# Design review: a minibinder against a bacterial SRPBCC domain-containing protein

The starting design was an 89-residue minibinder: SGSGRFGDIDSEAEARAVRRFLEWFEAGKPKNRDELKAGLEALIADPDVSEVAKAATRNMVGIVEKNRDNPDFQAVVRFIKAVVIRLLR

Its target was a bacterial SRPBCC domain-containing protein: MSGTIEAKVTQRFAVPPERVMEAWLDPVSVREWMAASLRSAGLSGEMGRVEIDARVGGRFAFSDFRADREAVSWGEYRTLDMPSKLAFTWWTSPEEEEADTSLVTLILEPAGTGCVATLFHEMDAVWEPYRARTERGWERMLAALAQWLEQSGS

In silico complex, binder last:
Amino acid sequence: MSGTIEAKVTQRFAVPPERVMEAWLDPVSVREWMAASLRSAGLSGEMGRVEIDARVGGRFAFSDFRADREAVSWGEYRTLDMPSKLAFTWWTSPEEEEADTSLVTLILEPAGTGCVATLFHEMDAVWEPYRARTERGWERMLAALAQWLEQSGS
Amino acid sequence: SGSGRFGDIDSEAEARAVRRFLEWFEAGKPKNRDELKAGLEALIADPDVSEVAKAATRNMVGIVEKNRDNPDFQAVVRFIKAVVIRLLR
């Protein structure tokens, strides 16, 4: 190790924190809004696995198909303080899992009839050159989720 | 949960350069810290590797140097390998 840095993003949602958290932890919802997020990044959005064991110590796995492979990501839930806080690890290899330096924390604060999310992604300082790319990626994902929720709510 | 790939691919030439380095790990290299540093420095010198990946690779060289007294060389190798694998995403 070489210390820790973080990426930080914020996103407004037009729905209460409970709706955001439900959409994040329901496999049917995740399959839809993550596919939309991947498409907005220029990928096919073809989802494979979407597996969620929504409890502290529970695991998740999701995947999407790229031209030459299935891209798989997984992690472990570390905090589920419903509806205001979710924390989970994020790994793409057994080596990343062993290193265990990648933690995402989502905090939801009520605002009027909606909420404001703050997302932190802590990672090893080796990744400093990629901080801005990581922030842009999370911004894309949160924007896709917000759009998906507004379509569901209206 | 899933933060997935963010669609920030730099080039196919870069992917090949990083993949060749990853294959080096798969072949049972490096044997020691000098070899690991030399491999990382070759990646920094590669004109096909993006500036952002070179900067991350310089940070990996720094990790090797900072851990010169760590008796567990394989733990250092596994960590560097984790970073290299993530670069290919």

All structures and binding changes described here were computed, and none was observed experimentally.

Binder helix 3 lay along target V126, P129 and Y130. Helix 4 covered target W127 and paired its own R78, K81 and R86 with target E98, E95 and E96, respectively. In the binder's N-terminal loop, F6 rested against target G137, W138 and M141, while D8 and D10 engaged target R133. Each candidate was built on, and compared with, the best design so far, called the incumbent.

## 1. F6L and K66V

This candidate was predicted to bind far less strongly than the starting design. Binder L6 met target T134 instead of G137, W138 and M141, and the pose moved. Binder position 66 had no stable contact with either side chain. Losing the aromatic ring may have loosened the loop, but neither substitution was tested alone.

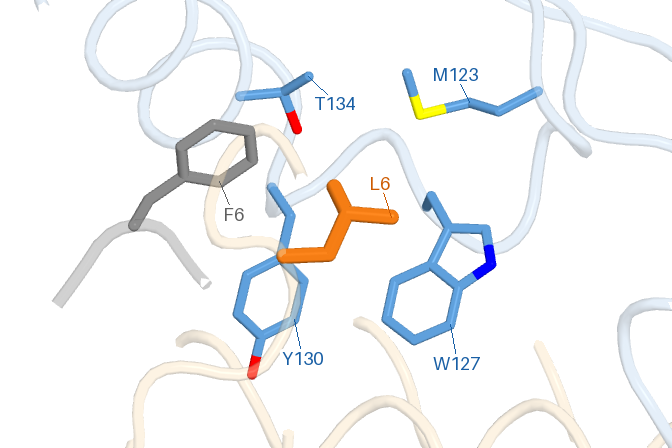
F6L near target W127, Y130 and T134, with the old binder overlaid on the new pose, the old side chain gray, the new one orange and target residues blue. These views use one predicted model apiece and draw its polar contacts as dashes; a bond that most other predictions lack is treated as absent in the text.

## 2. K81L and R86K

K81L with R86K likely disfavored complex formation in the model. Binder L81 lost the lysine's salt bridge to target E95 and found no replacement. Binder K86 kept the bridge to target E96 and contact with W127, adding a hydrogen bond to T92. The missing charge pair was the more visible explanation, though R86K could have contributed.

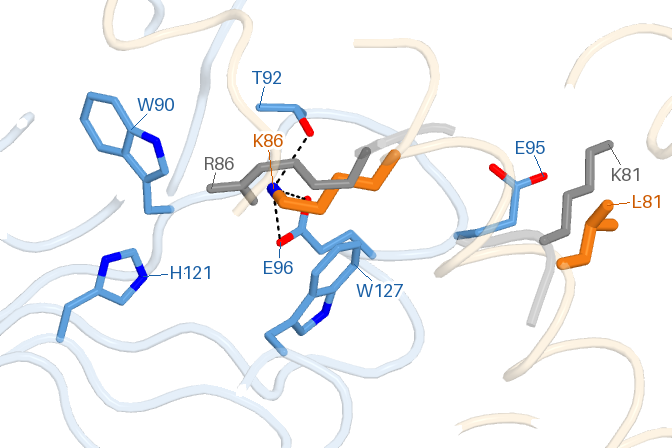
R86K and K81L beside target T92, E95, E96 and W127.

## 3. A53Y and I63Y

When these substitutions were introduced, the predicted complex was far weaker. On binder helix 3, A53 had grazed target Y130, and I63 had rested against target S2 and V126. The candidate could not be placed reliably, so crowding by the larger rings remained only a conjecture.

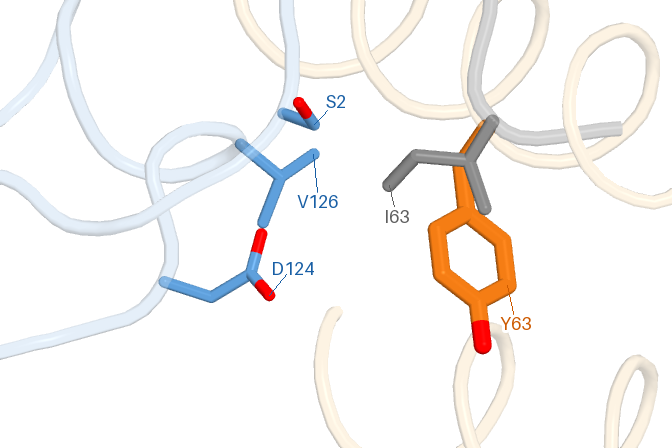
I63Y with target S2, D124 and V126.

## 4. R5F and R78K

Scoring placed this pair about level with the incumbent in predicted binding. Binder R5 had sat near the similarly charged target R66, whereas F5 lay against target G137, W138 and M141. Binder K78 preserved the salt bridge to target E98. Exchanging a possible repulsion for nonpolar contact looked helpful, yet the pair brought no net gain.

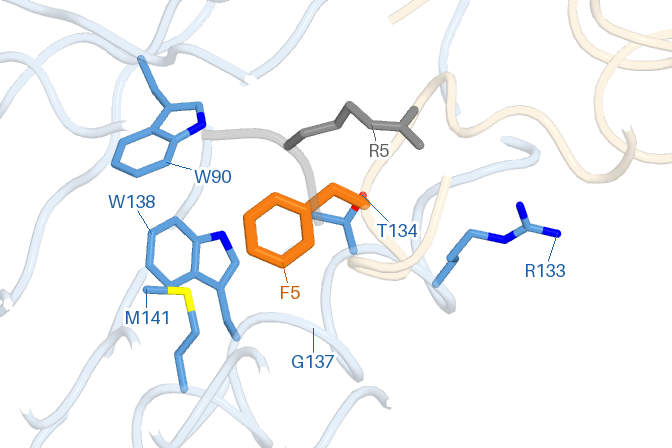
R5F near target G137, W138 and M141, with the old binder overlaid on the new pose.

## 5. A53L and R89M

In the model, this candidate seemed to bind far less strongly than the incumbent. Binder L53, like alanine, only brushed target Y130. At the binder's C-terminus, M89 kept target T92 and added R66, A71, V72 and S73. However, the binder shifted, losing helix 3's contacts with target P129 and the salt bridge to target E98. Those losses may have outweighed the additions.

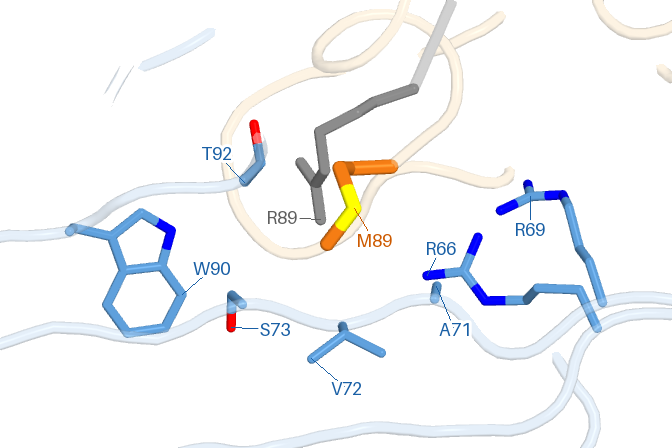
R89M among target R66, A71, V72, S73 and T92.

## 6. M60L and V83F

Together, these substitutions were predicted to disfavor complex formation strongly. Binder L60 met target V126 more fully than methionine had, and binder F83 retained valine's partners, target V126 and W127. The contacts did not explain the drop, although a rigid ring might have fitted poorly in valine's space.

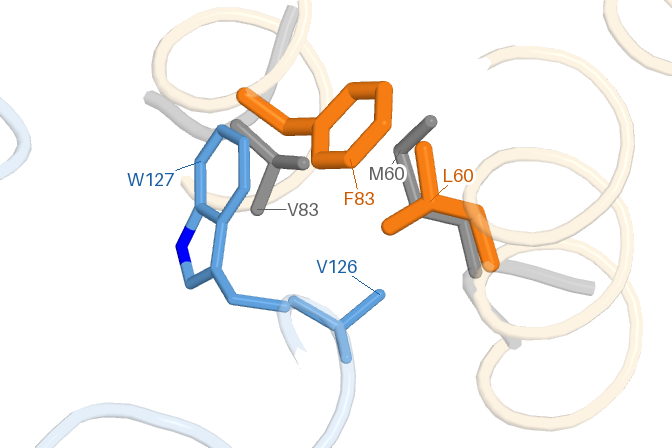
V83F and M60L against target V126 and W127.

## 7. S1E and K66A

With S1E and K66A introduced, the modelled complex was far weaker. Neither the binder's N-terminal S1 nor K66 on helix 3 had held a persistent target contact, and the candidate had no dependable placement, leaving the cause unclear. Candidate 1 had also replaced K66, but likewise alongside another substitution.

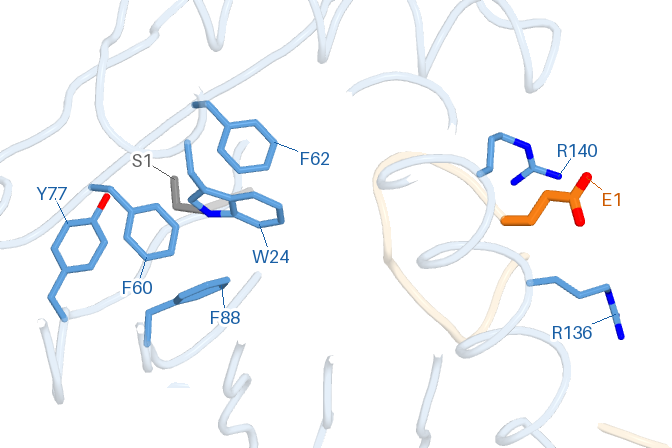
S1E overlaid on the earlier design's pose, with target residues including W24, R136 and R140.

## 8. D10E and V52I

Predicted binding placed this candidate above the incumbent. On binder helix 3, I52 kept valine's contacts with target P129 and Y130 and also reached R133. In the binder's loop, E10 lost aspartate's salt bridge to that same arginine. Isoleucine's extra carbon may have improved the fit, though the effects were not separated. Both substitutions were carried forward.

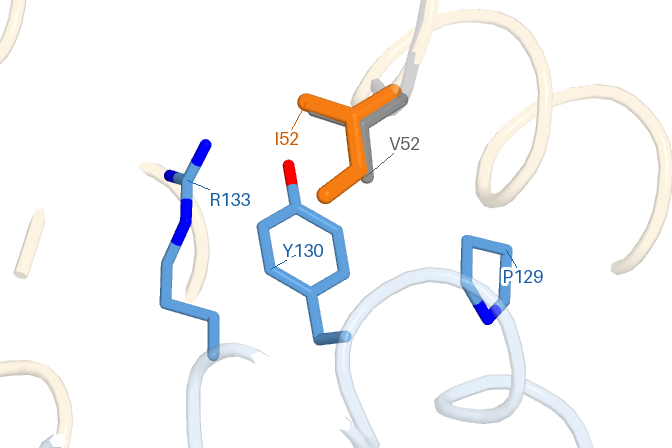
V52I beside target P129, Y130 and R133.

## 9. D8Y and A56L

This candidate appeared, by prediction, to bind more strongly than the incumbent. Binder D8 had by then only skimmed target R133. Y8 lay against target W127, Y130 and R133, with a backbone hydrogen bond to R133 and another hydrogen bond to T134. Binder L56 extended alanine's contact with target Y130 to V126 and W127.

Both larger side chains plausibly buried more of this aromatic patch, so neither could take sole credit. Binder R5 also gained contacts with target L38, R140 and M141. Both substitutions were kept.

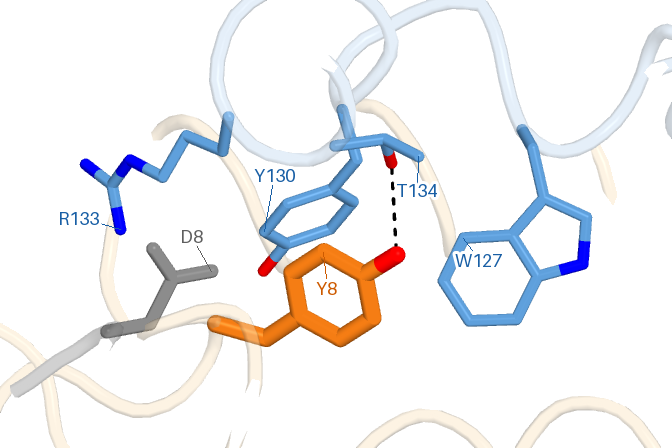
D8Y with target W127, Y130, R133 and T134, the old binder superposed on the new pose.

## 10. I52Y and L87M

These substitutions likely left predicted complex formation unaffected. Binder Y52 kept target Y130 and R133 but lost P129, while binder M87 kept target W127 but lost Y130. Binder Y8 added a backbone hydrogen bond to target Y130, possibly offsetting the losses. The incumbent stayed.

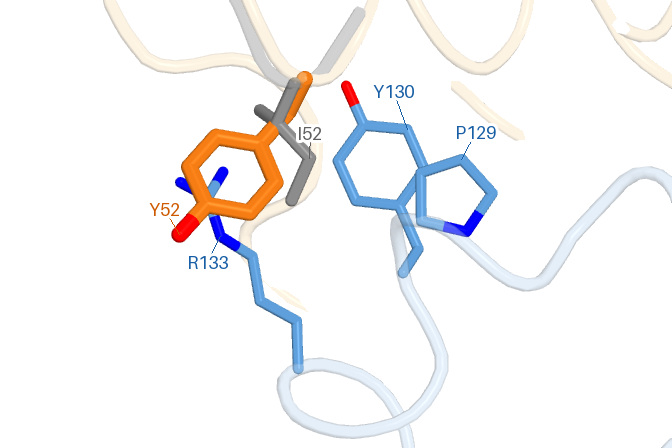
I52Y near target P129, Y130 and R133.

## 11. R33P and I52V

When R33P and I52V were introduced, the computed complex was essentially no different in strength. Binder position 33, on helix 2, had no lasting target contact before or after. Binder V52 still reached target P129, Y130 and R133, suggesting that the smaller side chain now sufficed.

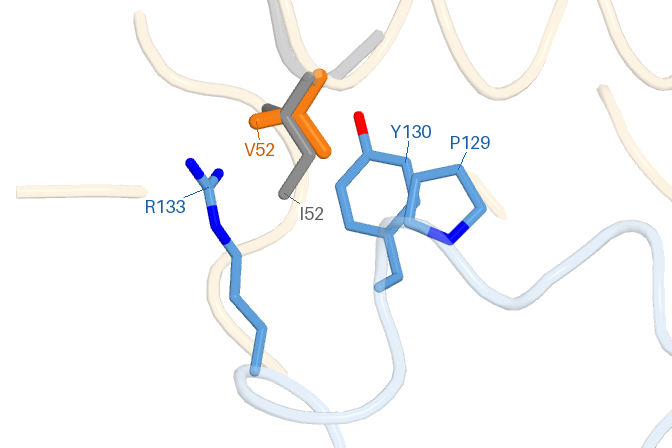
I52V with target P129, Y130 and R133.

## 12. E10D and I52V

Scoring put this double reversion level with the incumbent in predicted binding. Binder E10 formed a salt bridge with target R133 in this incumbent, and D10 preserved it. Binder V52 kept target P129 and Y130 but lost R133. Candidate 8's advantage was thus no longer evident, perhaps because binder Y8 now covered that arginine.

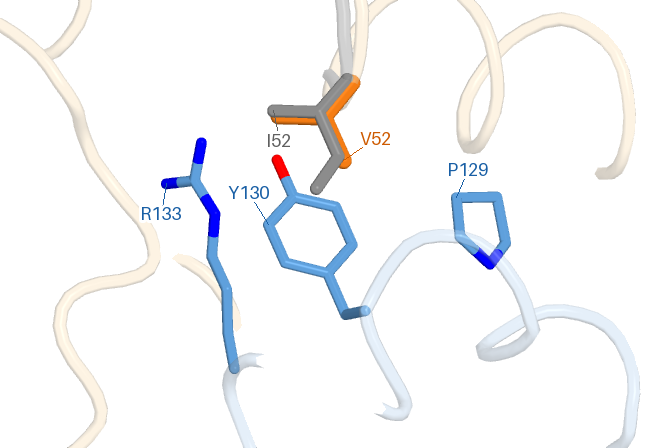
I52V alongside target P129, Y130 and R133.

## 13. E10D and I85V

This candidate was expected to bind about as strongly as the incumbent. Binder D10 again maintained the salt bridge to target R133, and V85 on helix 4 touched target S93 as isoleucine had. Both shorter side chains preserved the original chemistry, which probably explained the tolerance.

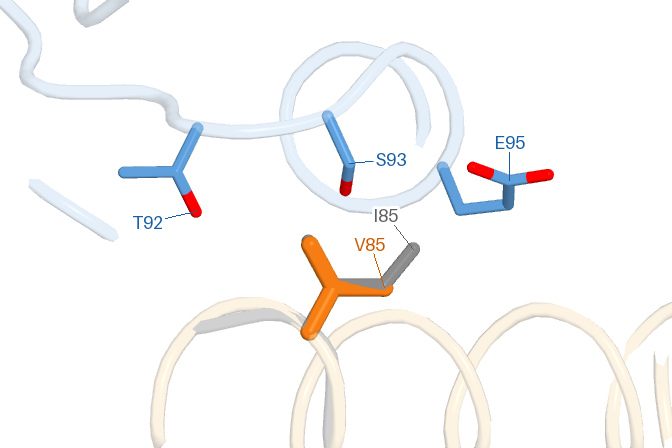
I85V near target T92, S93 and E95.

## 14. A53R and R78N

The model indicated that this pair strongly disfavored complex formation. Binder A53 had made a backbone hydrogen bond to target Y130. R53 still bonded to that tyrosine but brought positive charge near target R133. Binder N78 kept contact with target E95 while losing the salt bridge to E98. Added repulsion, lost attraction or both could have been responsible.

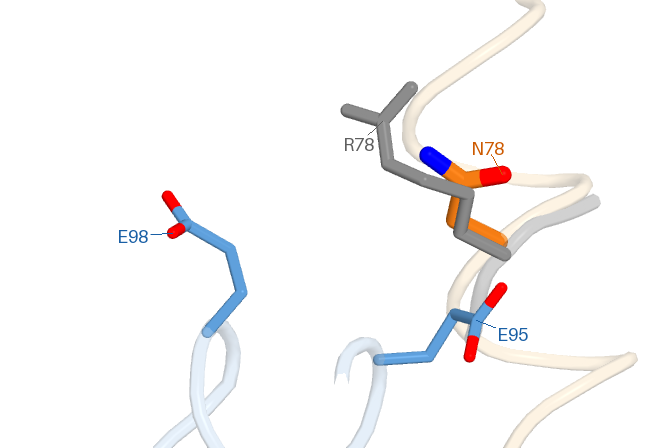
R78N facing target E95 and E98.

## 15. I85V and R86V

Once these substitutions were made, the predicted complex was far weaker. Binder R86 had formed a salt bridge with target E96 and hydrogen bonds to S102 and the W90 backbone. V86 touched target E96 and W127 but could supply none of those bonds, and binder R78 lost its bridge to target E98. Binder V85 still met target S93 and had been tolerated in candidate 13, making R86V the likely cause.

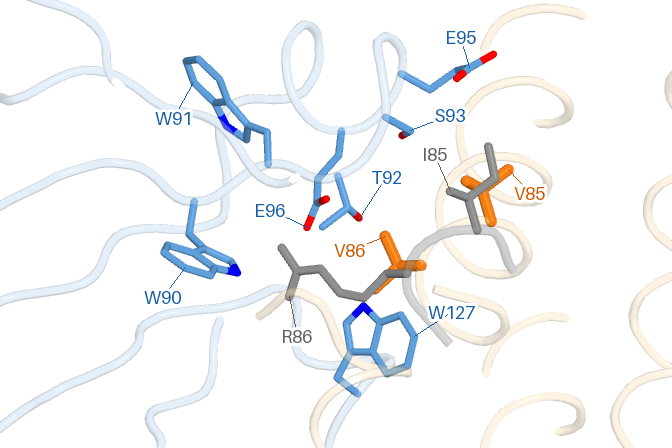
R86V and I85V among target W90, S93, E96 and W127.

## 16. I52M and V83L

Computed binding placed this candidate on a par with the incumbent. Binder M52 retained target P129, Y130 and R133, while binder L83 added target V126 to valine's contact with W127. Leucine may have been easier to accommodate than candidate 6's phenylalanine, although the backgrounds and accompanying substitutions differed.

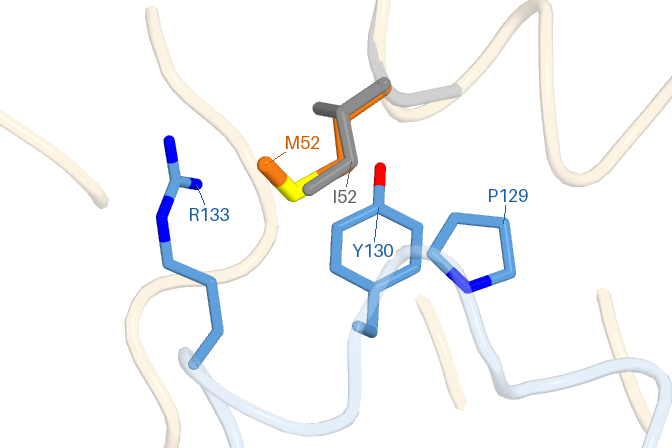
I52M against target P129, Y130 and R133.

## 17. A82L and R89F

This candidate seemed, in prediction, to bind far less strongly than the incumbent. Binder L82 kept target E95 but lost E96. Binder F89 lay against target R66, R69 and A71, giving up arginine's hydrogen bond to the T92 backbone. The pose changed, and binder R5 left target L38, R140 and M141. Either hydrophobic replacement may have suited these polar surroundings poorly.

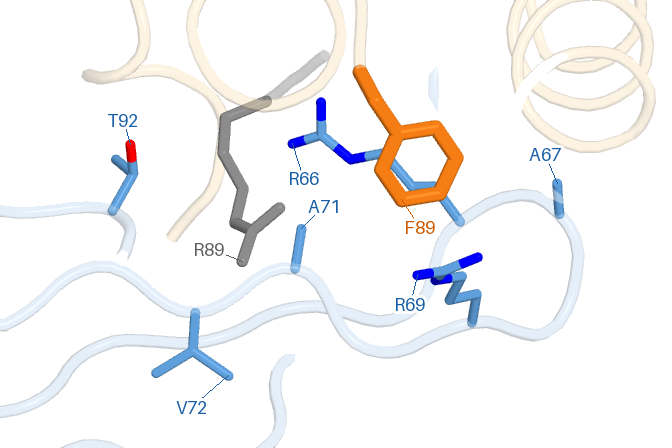
R89F near target R66, R69, A71 and T92.

## 18. I52A and L88M

I52A with L88M likely left modelled complex formation about unchanged. Binder A52 touched only target Y130, losing P129 and R133, which suggested that bulk here was dispensable. Binder M88 preserved a backbone hydrogen bond to target R69, an interaction that need not depend on the side chain.

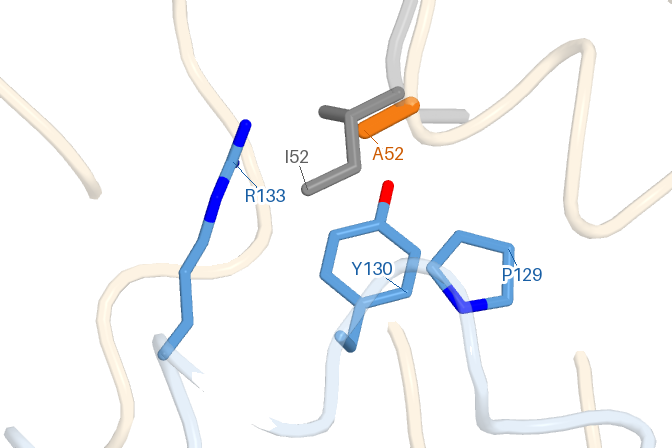
I52A beside target P129, Y130 and R133.

## The resulting design and what the target favored

Candidate 9 was the overall best, carrying D8Y, D10E, V52I and A56L. It had a confidently modelled interface and was predicted to bind far better than the start.

Its sequence was: SGSGRFGYIESEAEARAVRRFLEWFEAGKPKNRDELKAGLEALIADPDVSEIAKALTRNMVGIVEKNRDNPDFQAVVRFIKAVVIRLLR

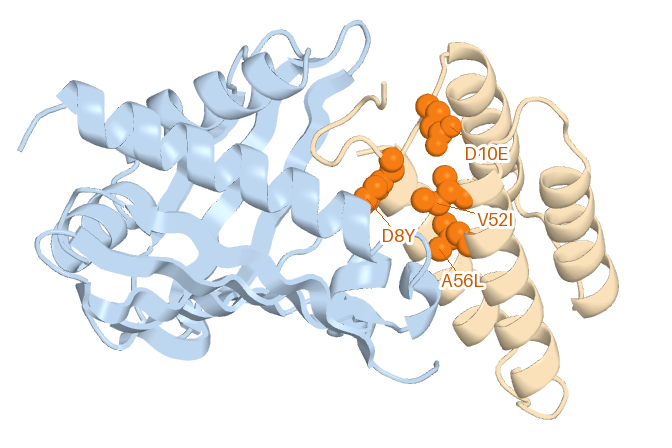
The whole final complex, with the target pale blue, the binder pale orange and the side chains of D8Y, D10E, V52I and A56L as orange spheres.

The predictions favored aromatic and aliphatic cover over target V126, W127 and Y130, supplied by binder Y8 and L56 together, with support from I63, V83 and L87. They also favored keeping positive side chains at binder 78, 81 and 86 opposite target E98, E95 and E96, particularly the extensively hydrogen-bonded R86. With Y8 and L56 present, binder 52 accepted side chains from alanine to tyrosine, and position 10 accepted either acidic residue.

The evidence on what to avoid came from paired substitutions, so individual blame remained uncertain. Within that limit, the predictions favored retaining binder F6, K66 and R89, keeping 53 and 82 small, avoiding aromatic rings at 63 and 83, and leaving helix 4's salt bridges intact.